# Fitting a nanobody to a halobacterial DUF7344 protein

The surface this nanobody covers is mostly helical, and brings together residues from near both ends of its target, a DUF7344 domain-containing protein from Halobacteria. Hydrophobic side chains lie there among charged ones.

Target sequence: MPRPQSPTLDVETIHTLLSSGTRRAVLESLRTVDRTTPKELSRQIASSEHNYRTADAGSTTRRSVSIALVHNHLPRLDAHDVVDYRHQDGVVMPGANFDDLESFLERLEHRE

Starting nanobody: EVQLVESGGGLVQAGGSLRLSCVASGISIRNHSFAWYRQPPGNERDWVATIEGSELYYADSVKGRFTVSRDNAKNTLYLQMNSLEPEDTATYYCWDFRNDIWGQGTLVTVSS

Predicted complex (target, then binder):
């Protein structure tokens, strides 16, 4: 099969994607499930608002989180192949670059 | 209880220099990963530089002009900014990867 070349994540892109608490929460969810949806993600993120108060200050309603996921965060993650976001049915799955981004974040969080 | 406080911002002419400080409290900066980000007016946060142990990473837009360092005795991170350009105008933040804590930011304005 012809393989489209996914750009590897450069250091600048990695840091840009990791700067959002909402995008980090998407990564955390996909760490435990193979697929999800914006509705399920927004439910999880909104119900955890006490744990995200400082990262993405602003509205914590389920609707406002869903809007930000659909129009900003998921398209951005999808554009860098971190997630595979299917607009037709709204399915979100780990993309080709998911493991690389996740491994980078884990290394930064566990430095000795 | 963990807190990061940035300082050293101000108004500077293009071509000038500033040194930003990020004083940490409640944690030791020794051997932990920290980053500088900046948020231009009306835009999202952009990554500037990261210090991970002894490793240093810089965004392409600041390489050769900016230097990140740490002073473990003062529990302080520094961002030395040289050859400043109007495009460097932003609020600068330090970020603690491990605790997911941001500082309050310090404004840098670079005039023509």
């Amino acid at each position: 099969m012809p393989r489209p070349q996914s750009p590897t994540l450069d250091v600048e892109t990695i840091h840009t994607l990791l700067s959002s608490g909402t995008r980090r929460a998407v990564l955390e969810s996909l760490r435990t499930v193979d697929r999800t949806t914006p509705k399920e993600l927004s439910r999880q993120i909104a119900s955890s608002e006490h744990n995200y108060r400082t990262a993405d200050a602003g509205s914590t309603t389920r609707r406002s989180v869903s809007i930000a996921l659909v129009h900003n965060h998921l398209p951005r993650l999808d554009a860098h192949d971190v997630v595979d976001y299917r607009h037709q049915d709204g399915v979100v799955m780990p993309g080709a670059n998911f493991d690389d981004l996740e491994s980078f974040l884990e290394r930064l969080e566990h430095r000795e | 209880e963990v807190q990061l406080v940035e300082s050293g911002g101000g108004l500077v002419q293009a071509g000038g220099s500033l040194r930003l400080s990020c004083v940490a409290s409640g944690i030791s900066i020794r051997n932990h990963s920290f980053a500088w980000y900046r948020q231009p007016p009306g835009n999202e946060r952009d990554w500037v530089a990261t210090i991970e142990g002894s490793e240093l990473y810089y965004a392409d837009s600041v390489k050769g002009r900016f230097t990140v360092s740490r002073d473990n005795a003062k529990n302080t991170l520094y961002l030395q900014m040289n050859s400043l350009e109007p495009e460097d105008t932003a609020t600068y933040y330090c970020w603690d990867f491990r605790n997911d804590i941001w500082g309050q930011g310090t404004l840098v304005t670079v005039s023509s």

All structures and effects on binding described here come from computational prediction, not from measurement. Residues are numbered sequentially along each chain, without an antibody numbering scheme.

At the start, binder Tyr37, Trp47, Thr50 and Phe97 gather around target His15, while binder Glu44, Glu52 and Asp100 form salt bridges with target Arg76, Arg107 and Arg24, respectively. Each variant is built on the best design so far, called the reference, and compared with it.

## 1. Phe97Leu

Q: What does Phe97Leu, in the binder's CDR3, do to binding?

A: Predicted affinity falls. Phe97 rests against target His15 and Leu108, whereas the leucine variant cannot be placed reliably on the target. A smaller, branched side chain may fail to span the two as the flat ring does.

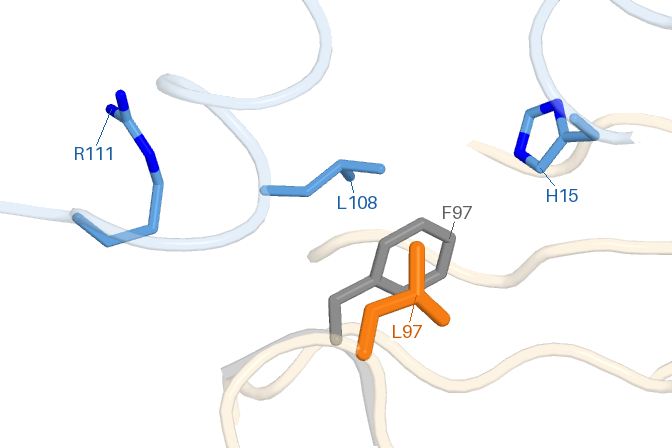
Phe97Leu, with the old side chain in gray, the new one in orange, and target His15, Leu108 and Arg111 in blue. Throughout, dashed lines are the polar contacts of just the one model drawn; the text follows the consensus of the predictions, so the two can differ.

## 2. Thr50Val/Ala59Tyr/Phe97Leu

Q: What happens when two CDR2 substitutions join that leucine, in Thr50Val/Ala59Tyr/Phe97Leu?

A: The variant comes out behind in the prediction, with no dependable binding geometry. Valine lacks the hydroxyl through which binder Thr50 hydrogen-bonds to target His15, and tyrosine adds bulk where binder Ala59 only grazes target Glu12. Their effects cannot be separated from that of leucine.

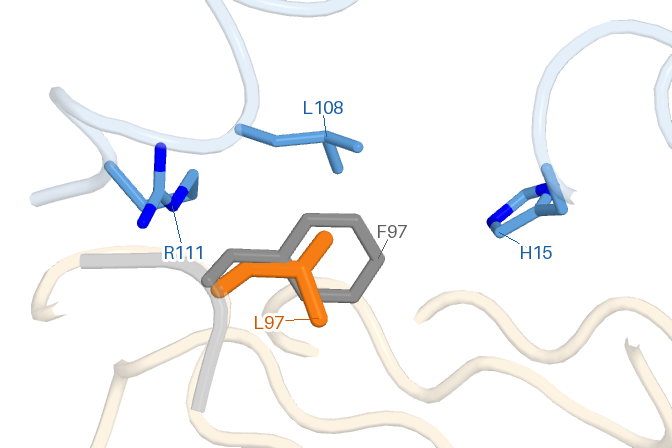
Phe97Leu near target His15, Leu108 and Arg111, with the variant laid onto the earlier design's pose.

## 3. Ser33Gly

Q: How does removing a CDR1 side chain with Ser33Gly play out?

A: Predicted affinity is about unchanged, so the starting design remains the reference. Ser33 lightly brushes target Leu108 and Arg111, while Gly33 makes a backbone-to-backbone hydrogen bond with Leu108. Binder Asp100 also settles against target Arg24, but binder Glu52 loses its salt bridge to target Arg107, perhaps cancelling the gains.

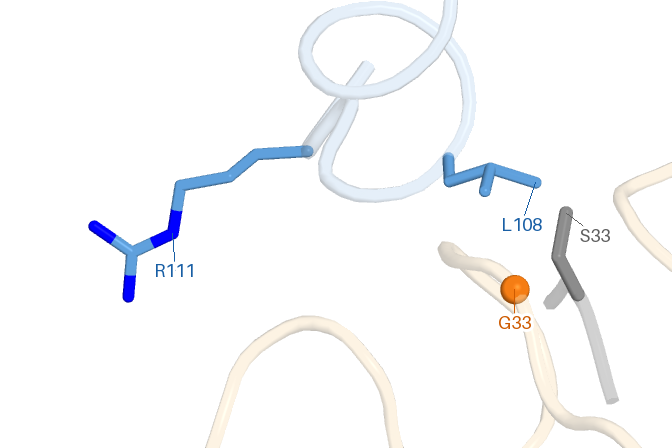
Ser33Gly beside target Leu108 and Arg111.

## 4. Tyr57Glu

Q: What follows from putting a negative charge into CDR2 with Tyr57Glu?

A: The substitution lowers predicted affinity. Tyr57 lies against target Val11, and with glutamate the nanobody's placement becomes uncertain. A carboxylate is plausibly a poor neighbour for that hydrophobic side chain.

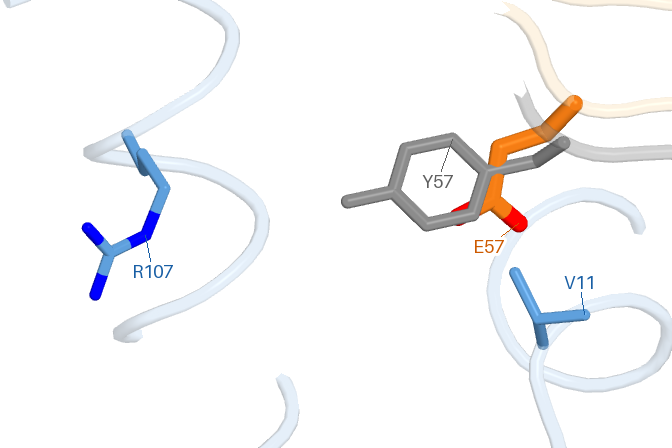
Tyr57Glu with target Val11 and Arg107.

## 5. Glu52Asp/Tyr57Phe/Phe97Tyr

Q: How do the conservative substitutions Glu52Asp/Tyr57Phe/Phe97Tyr fare together?

A: They come out behind in the prediction, and no trustworthy complex emerges. Aspartate shortens the side chain that reaches target Arg107 and Leu108, the ring beside target Val11 loses a hydroxyl, and the ring against target His15 and Leu108 gains one. Any of these could be responsible.

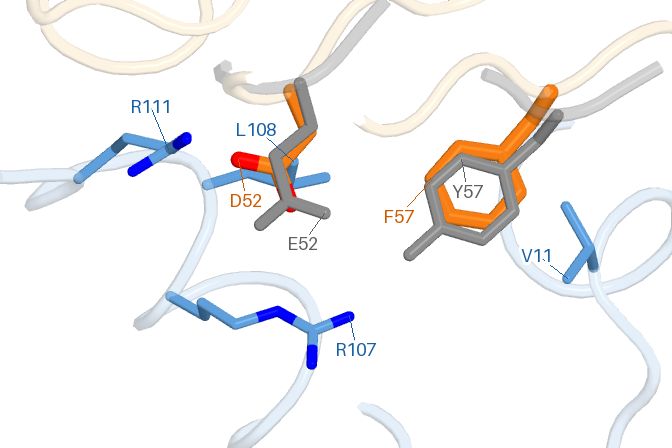
Glu52Asp and Tyr57Phe among target Val11, Arg107, Leu108 and Arg111.

## 6. Tyr57Arg

Q: What follows from putting a positive charge into CDR2 with Tyr57Arg?

A: Predicted affinity rises, and this variant becomes the reference. The tyrosine's contact with target Val11 goes, and Arg57 sits near target Arg107. Like charges ordinarily repel, so these contacts do not explain the gain.

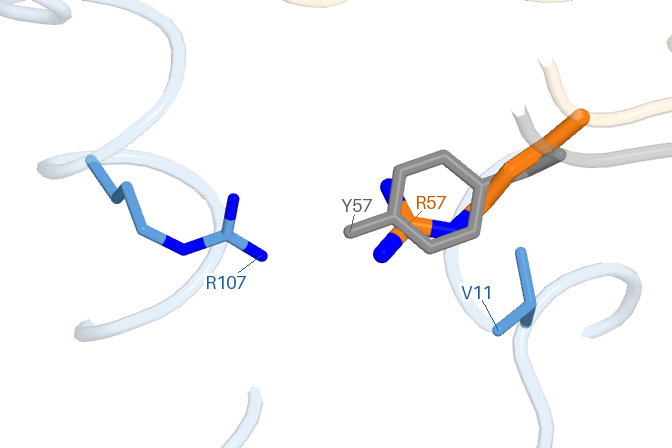
Tyr57Arg with target Val11 and Arg107.

## 7. Asp100Leu

Q: What is the effect of Asp100Leu, which trades a CDR3 charge for a hydrophobic side chain?

A: It comes out ahead in the prediction and is carried forward with Arg57. The salt bridge to target Arg24 gives way to leucine lying against that residue. Binder Phe97 gains a backbone hydrogen bond to Arg24 and binder Trp102 meets target Ala55, although binder Trp95 leaves target Leu18 and Arg24. Arginine's hydrocarbon stem can accommodate a nonpolar neighbour, which may account for the gain, along with the new hydrogen bond.

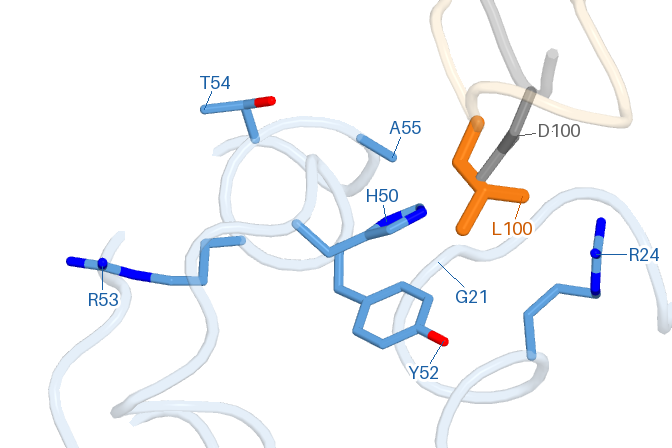
Asp100Leu with target Gly21, Arg24, His50 and Tyr52 through Ala55.

## 8. Phe97Leu

Q: With binder Arg57 and Leu100 in place, what does Phe97Leu do?

A: Predicted affinity falls sharply. In this reference, Phe97 contacts target His15, Leu18 and Leu108, and its backbone bonds to target Arg24. With leucine, no convincing bound arrangement is found. The ring appears to link the two ends of the target chain, which may make it hard to replace.

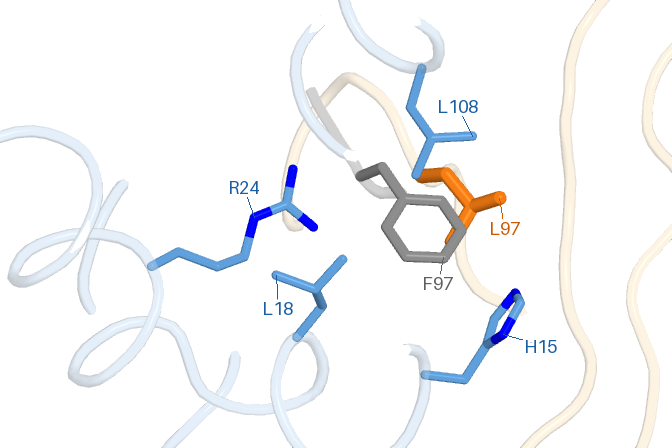
Phe97Leu amid target His15, Leu18, Arg24 and Leu108.

## 9. Asn31Gly

Q: How does the design respond to Asn31Gly in CDR1?

A: It drops behind the reference in the prediction. The backbone of Asn31 hydrogen-bonds to target His110, whereas Gly31 only skims target Arg111. Glycine's flexibility may loosen this part of the loop, so that even a backbone contact depends on the side chain.

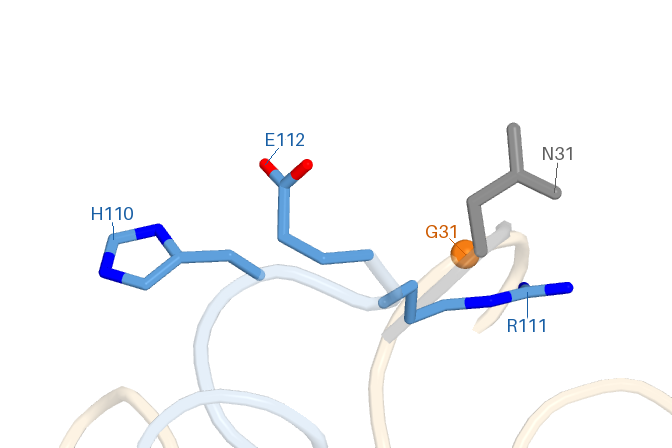
Asn31Gly beside target His110, Arg111 and Glu112.

## 10. Glu52Tyr/Asn99Ser/Leu100Thr

Q: What comes of changing CDR2 and CDR3 together with Glu52Tyr/Asn99Ser/Leu100Thr?

A: Predicted affinity falls. Binder Tyr52 keeps the glutamate's contact with target Leu108 and adds target Arg111. However, Ser99 loses a faint contact with target His50, and Thr100 hardly reaches target Arg24. Binder Tyr37 and Phe97 also stop pressing against target His15, and binder Trp102 leaves target Ala55. Losing the leucine may matter, but this variant does not isolate it.

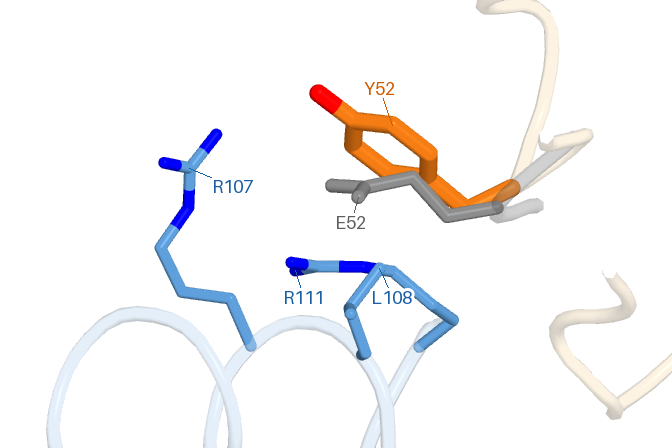
Glu52Tyr with target Arg107, Leu108 and Arg111.

## 11. Asn31Arg

Q: What does a long, positive side chain do in CDR1, as in Asn31Arg?

A: The prediction is about level, and the reference stays. The backbone hydrogen bond to target His110 gives way to glancing contacts with His110 and Glu112, while binder Leu100 picks up target Asn51, possibly in compensation.

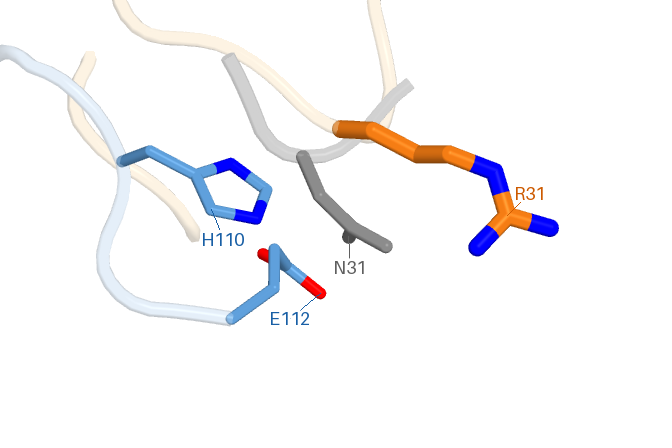
Asn31Arg near target His110 and Glu112.

## 12. Ser33Gly

Q: How does Ser33Gly fare in a binder that carries Arg57 and Leu100?

A: Predicted affinity rises, and Gly33 joins the reference. Here Ser33 touches target Leu108 and hydrogen-bonds to its backbone; glycine replaces this with a bond directly between the backbones. Binder Asn31 gains a similar bond with target Arg111, and binder Arg98 meets target Glu109. Removing the side chain probably lets the chains approach more closely. The same substitution is neutral in variant 3, so its value depends on the rest of the binder.

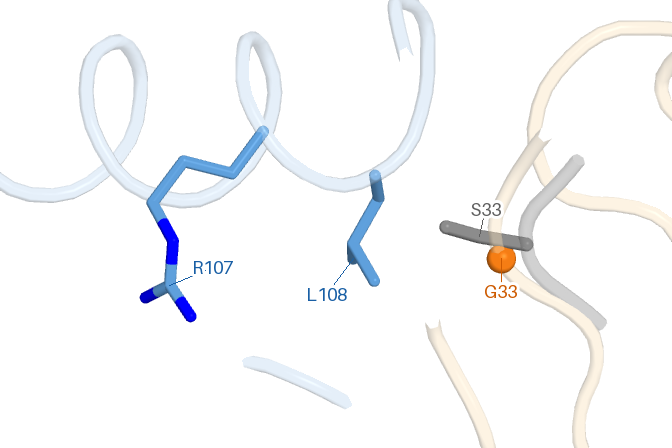
Ser33Gly beside target Arg107 and Leu108.

## 13. Glu52Asn

Q: What happens when Glu52Asn removes a charge from CDR2?

A: Predicted affinity holds roughly steady, and Glu52 is kept. In the reference, it touches target Leu108 and forms a salt bridge with target Arg111. Asparagine lies against both and hydrogen-bonds to the backbone of target Arg107, suggesting that a neutral polar group can stand in for the charge.

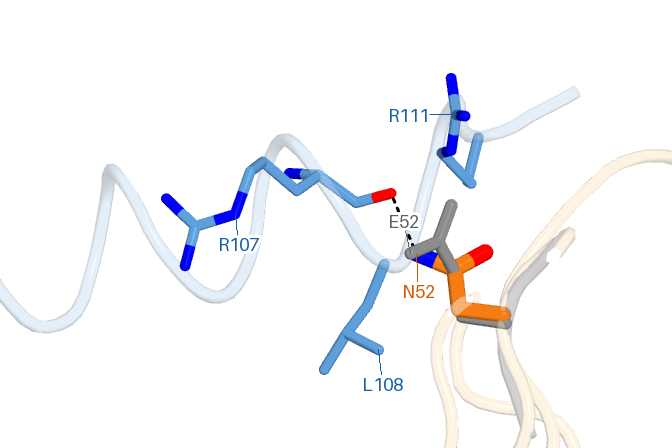
Glu52Asn with target Arg107, Leu108 and Arg111.

## 14. Asn31Thr/Glu52Asn/Asn99Gly

Q: What results from one substitution in each CDR, Asn31Thr/Glu52Asn/Asn99Gly?

A: This variant comes out far behind in the prediction. Thr31 loses the backbone bond to target Arg111, Asn52 touches target Leu108 and Arg111 without the salt bridge, and Gly99 gives up a slight contact with target Asn51. Binder Arg57 shifts from target Phe104 to Val11, binder Asp60 loses its backbone bond to target Glu12, and binder Trp95 leaves target Ala55. Since Glu52Asn alone is neutral, the cost presumably lies in the other substitutions or in the combination.

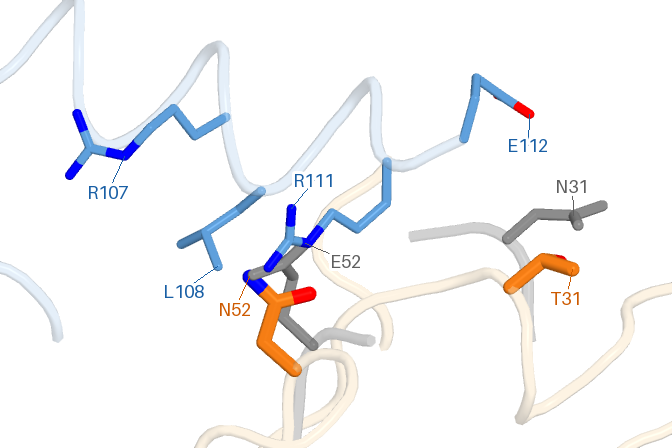
Glu52Asn and Asn31Thr with target Arg107, Leu108, Arg111 and Glu112.

## 15. Asn31Ser

Q: Where does Asn31Ser, a smaller polar residue in CDR1, leave the design?

A: About even with the reference in the prediction, so it is not adopted. Ser31 has only marginal contact with target Arg111 and Glu112. The backbone bond that Asn31 makes with Arg111 therefore seems dispensable.

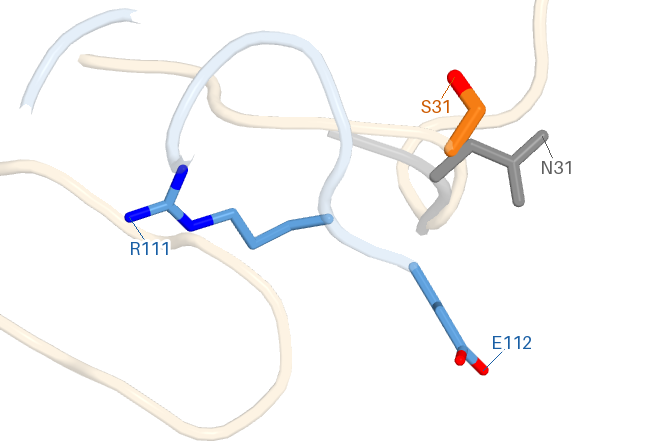
Asn31Ser near target Arg111 and Glu112.

## 16. Arg57Gln

Q: What does Arg57Gln, which puts a neutral amide in CDR2, do to binding?

A: Predicted affinity falls. By now Arg57 leans on target Phe104 while remaining near target Arg107. Glutamine only brushes target Val11, His15 and Phe104, and binder Asn31 loses its backbone bond with target Arg111. Close contact with Phe104 may be worth more than relief from charge repulsion.

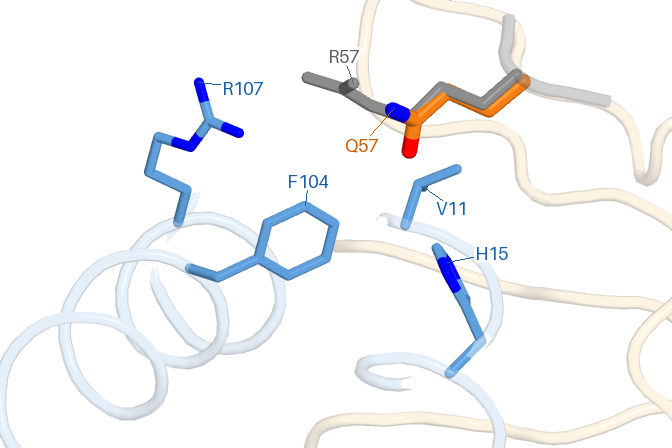
Arg57Gln among target Val11, His15, Phe104 and Arg107.

## 17. Asn31Thr/Arg57Met/Trp95Tyr

Q: How does Asn31Thr/Arg57Met/Trp95Tyr, which alters all three CDRs, compare?

A: It comes out ahead in the prediction and becomes the reference. Met57 keeps the contact with target Phe104 without placing a positive charge near target Arg107. Tyr95 hydrogen-bonds to target Arg24, replacing the tryptophan's contacts with target Ser19 and Ala55. Thr31 makes a backbone hydrogen bond to target His110 in place of the one to Arg111. The methionine and tyrosine both make chemical sense, but no single substitution can be credited.

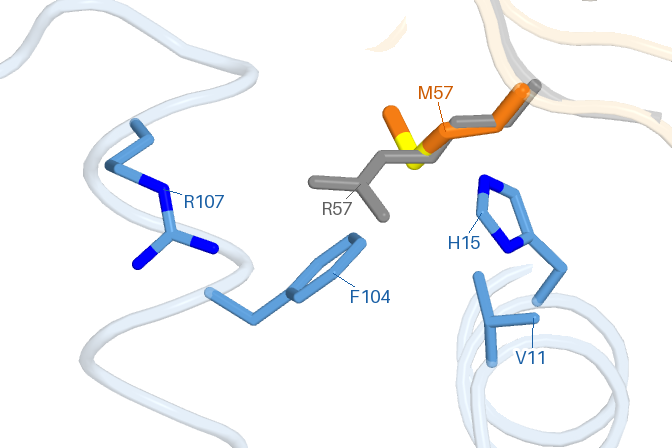
Arg57Met among target Val11, His15, Phe104 and Arg107.

## What this target wants from a binder

The best design overall is variant 17, which carries Asn31Thr/Ser33Gly/Tyr57Met/Trp95Tyr/Asp100Leu relative to the start. It comes out far ahead of the starting nanobody in the prediction, and its interface is modelled with confidence.

Final sequence: EVQLVESGGGLVQAGGSLRLSCVASGISIRTHGFAWYRQPPGNERDWVATIEGSELMYADSVKGRFTVSRDNAKNTLYLQMNSLEPEDTATYYCYDFRNLIWGQGTLVTVSS

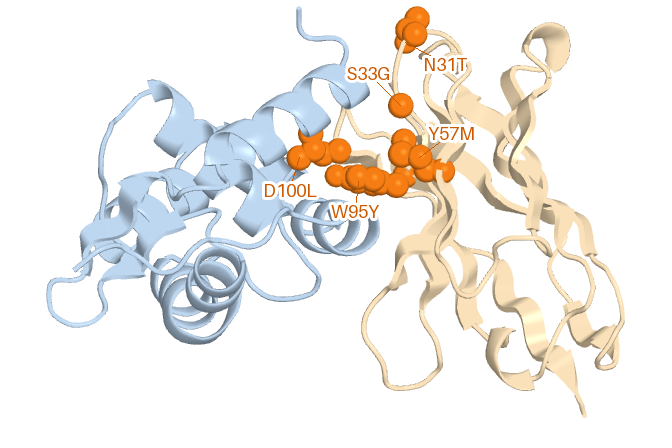
The whole final complex, with the target in pale blue, the binder in pale orange and the side chains that differ from the start as orange spheres.

The predictions favor phenylalanine at binder position 97, spanning target His15 and Leu108. Binder Tyr37, Trp47 and Thr50 complete the cluster around His15, and binder Glu44 pairs with target Arg76, although none of these four is tested alone.

Around that core, the predictions favor hydrophobic leucine over aspartate at binder position 100, against target Arg24. At position 57 they favor a long side chain that reaches target Phe104: arginine, or methionine as tested alongside Thr31 and Tyr95. Glycine at position 33, bonded to the backbone of target Leu108, helps once Arg57 and Leu100 are present. Binder position 31 tolerates several polar residues, and position 52 accepts glutamate or, as a single substitution, asparagine.

In the binder, the predictions argue against leucine at 97, glutamate or glutamine at 57, and glycine at 31. Both combinations that replace Asn99 also fall behind, though its own role is unresolved.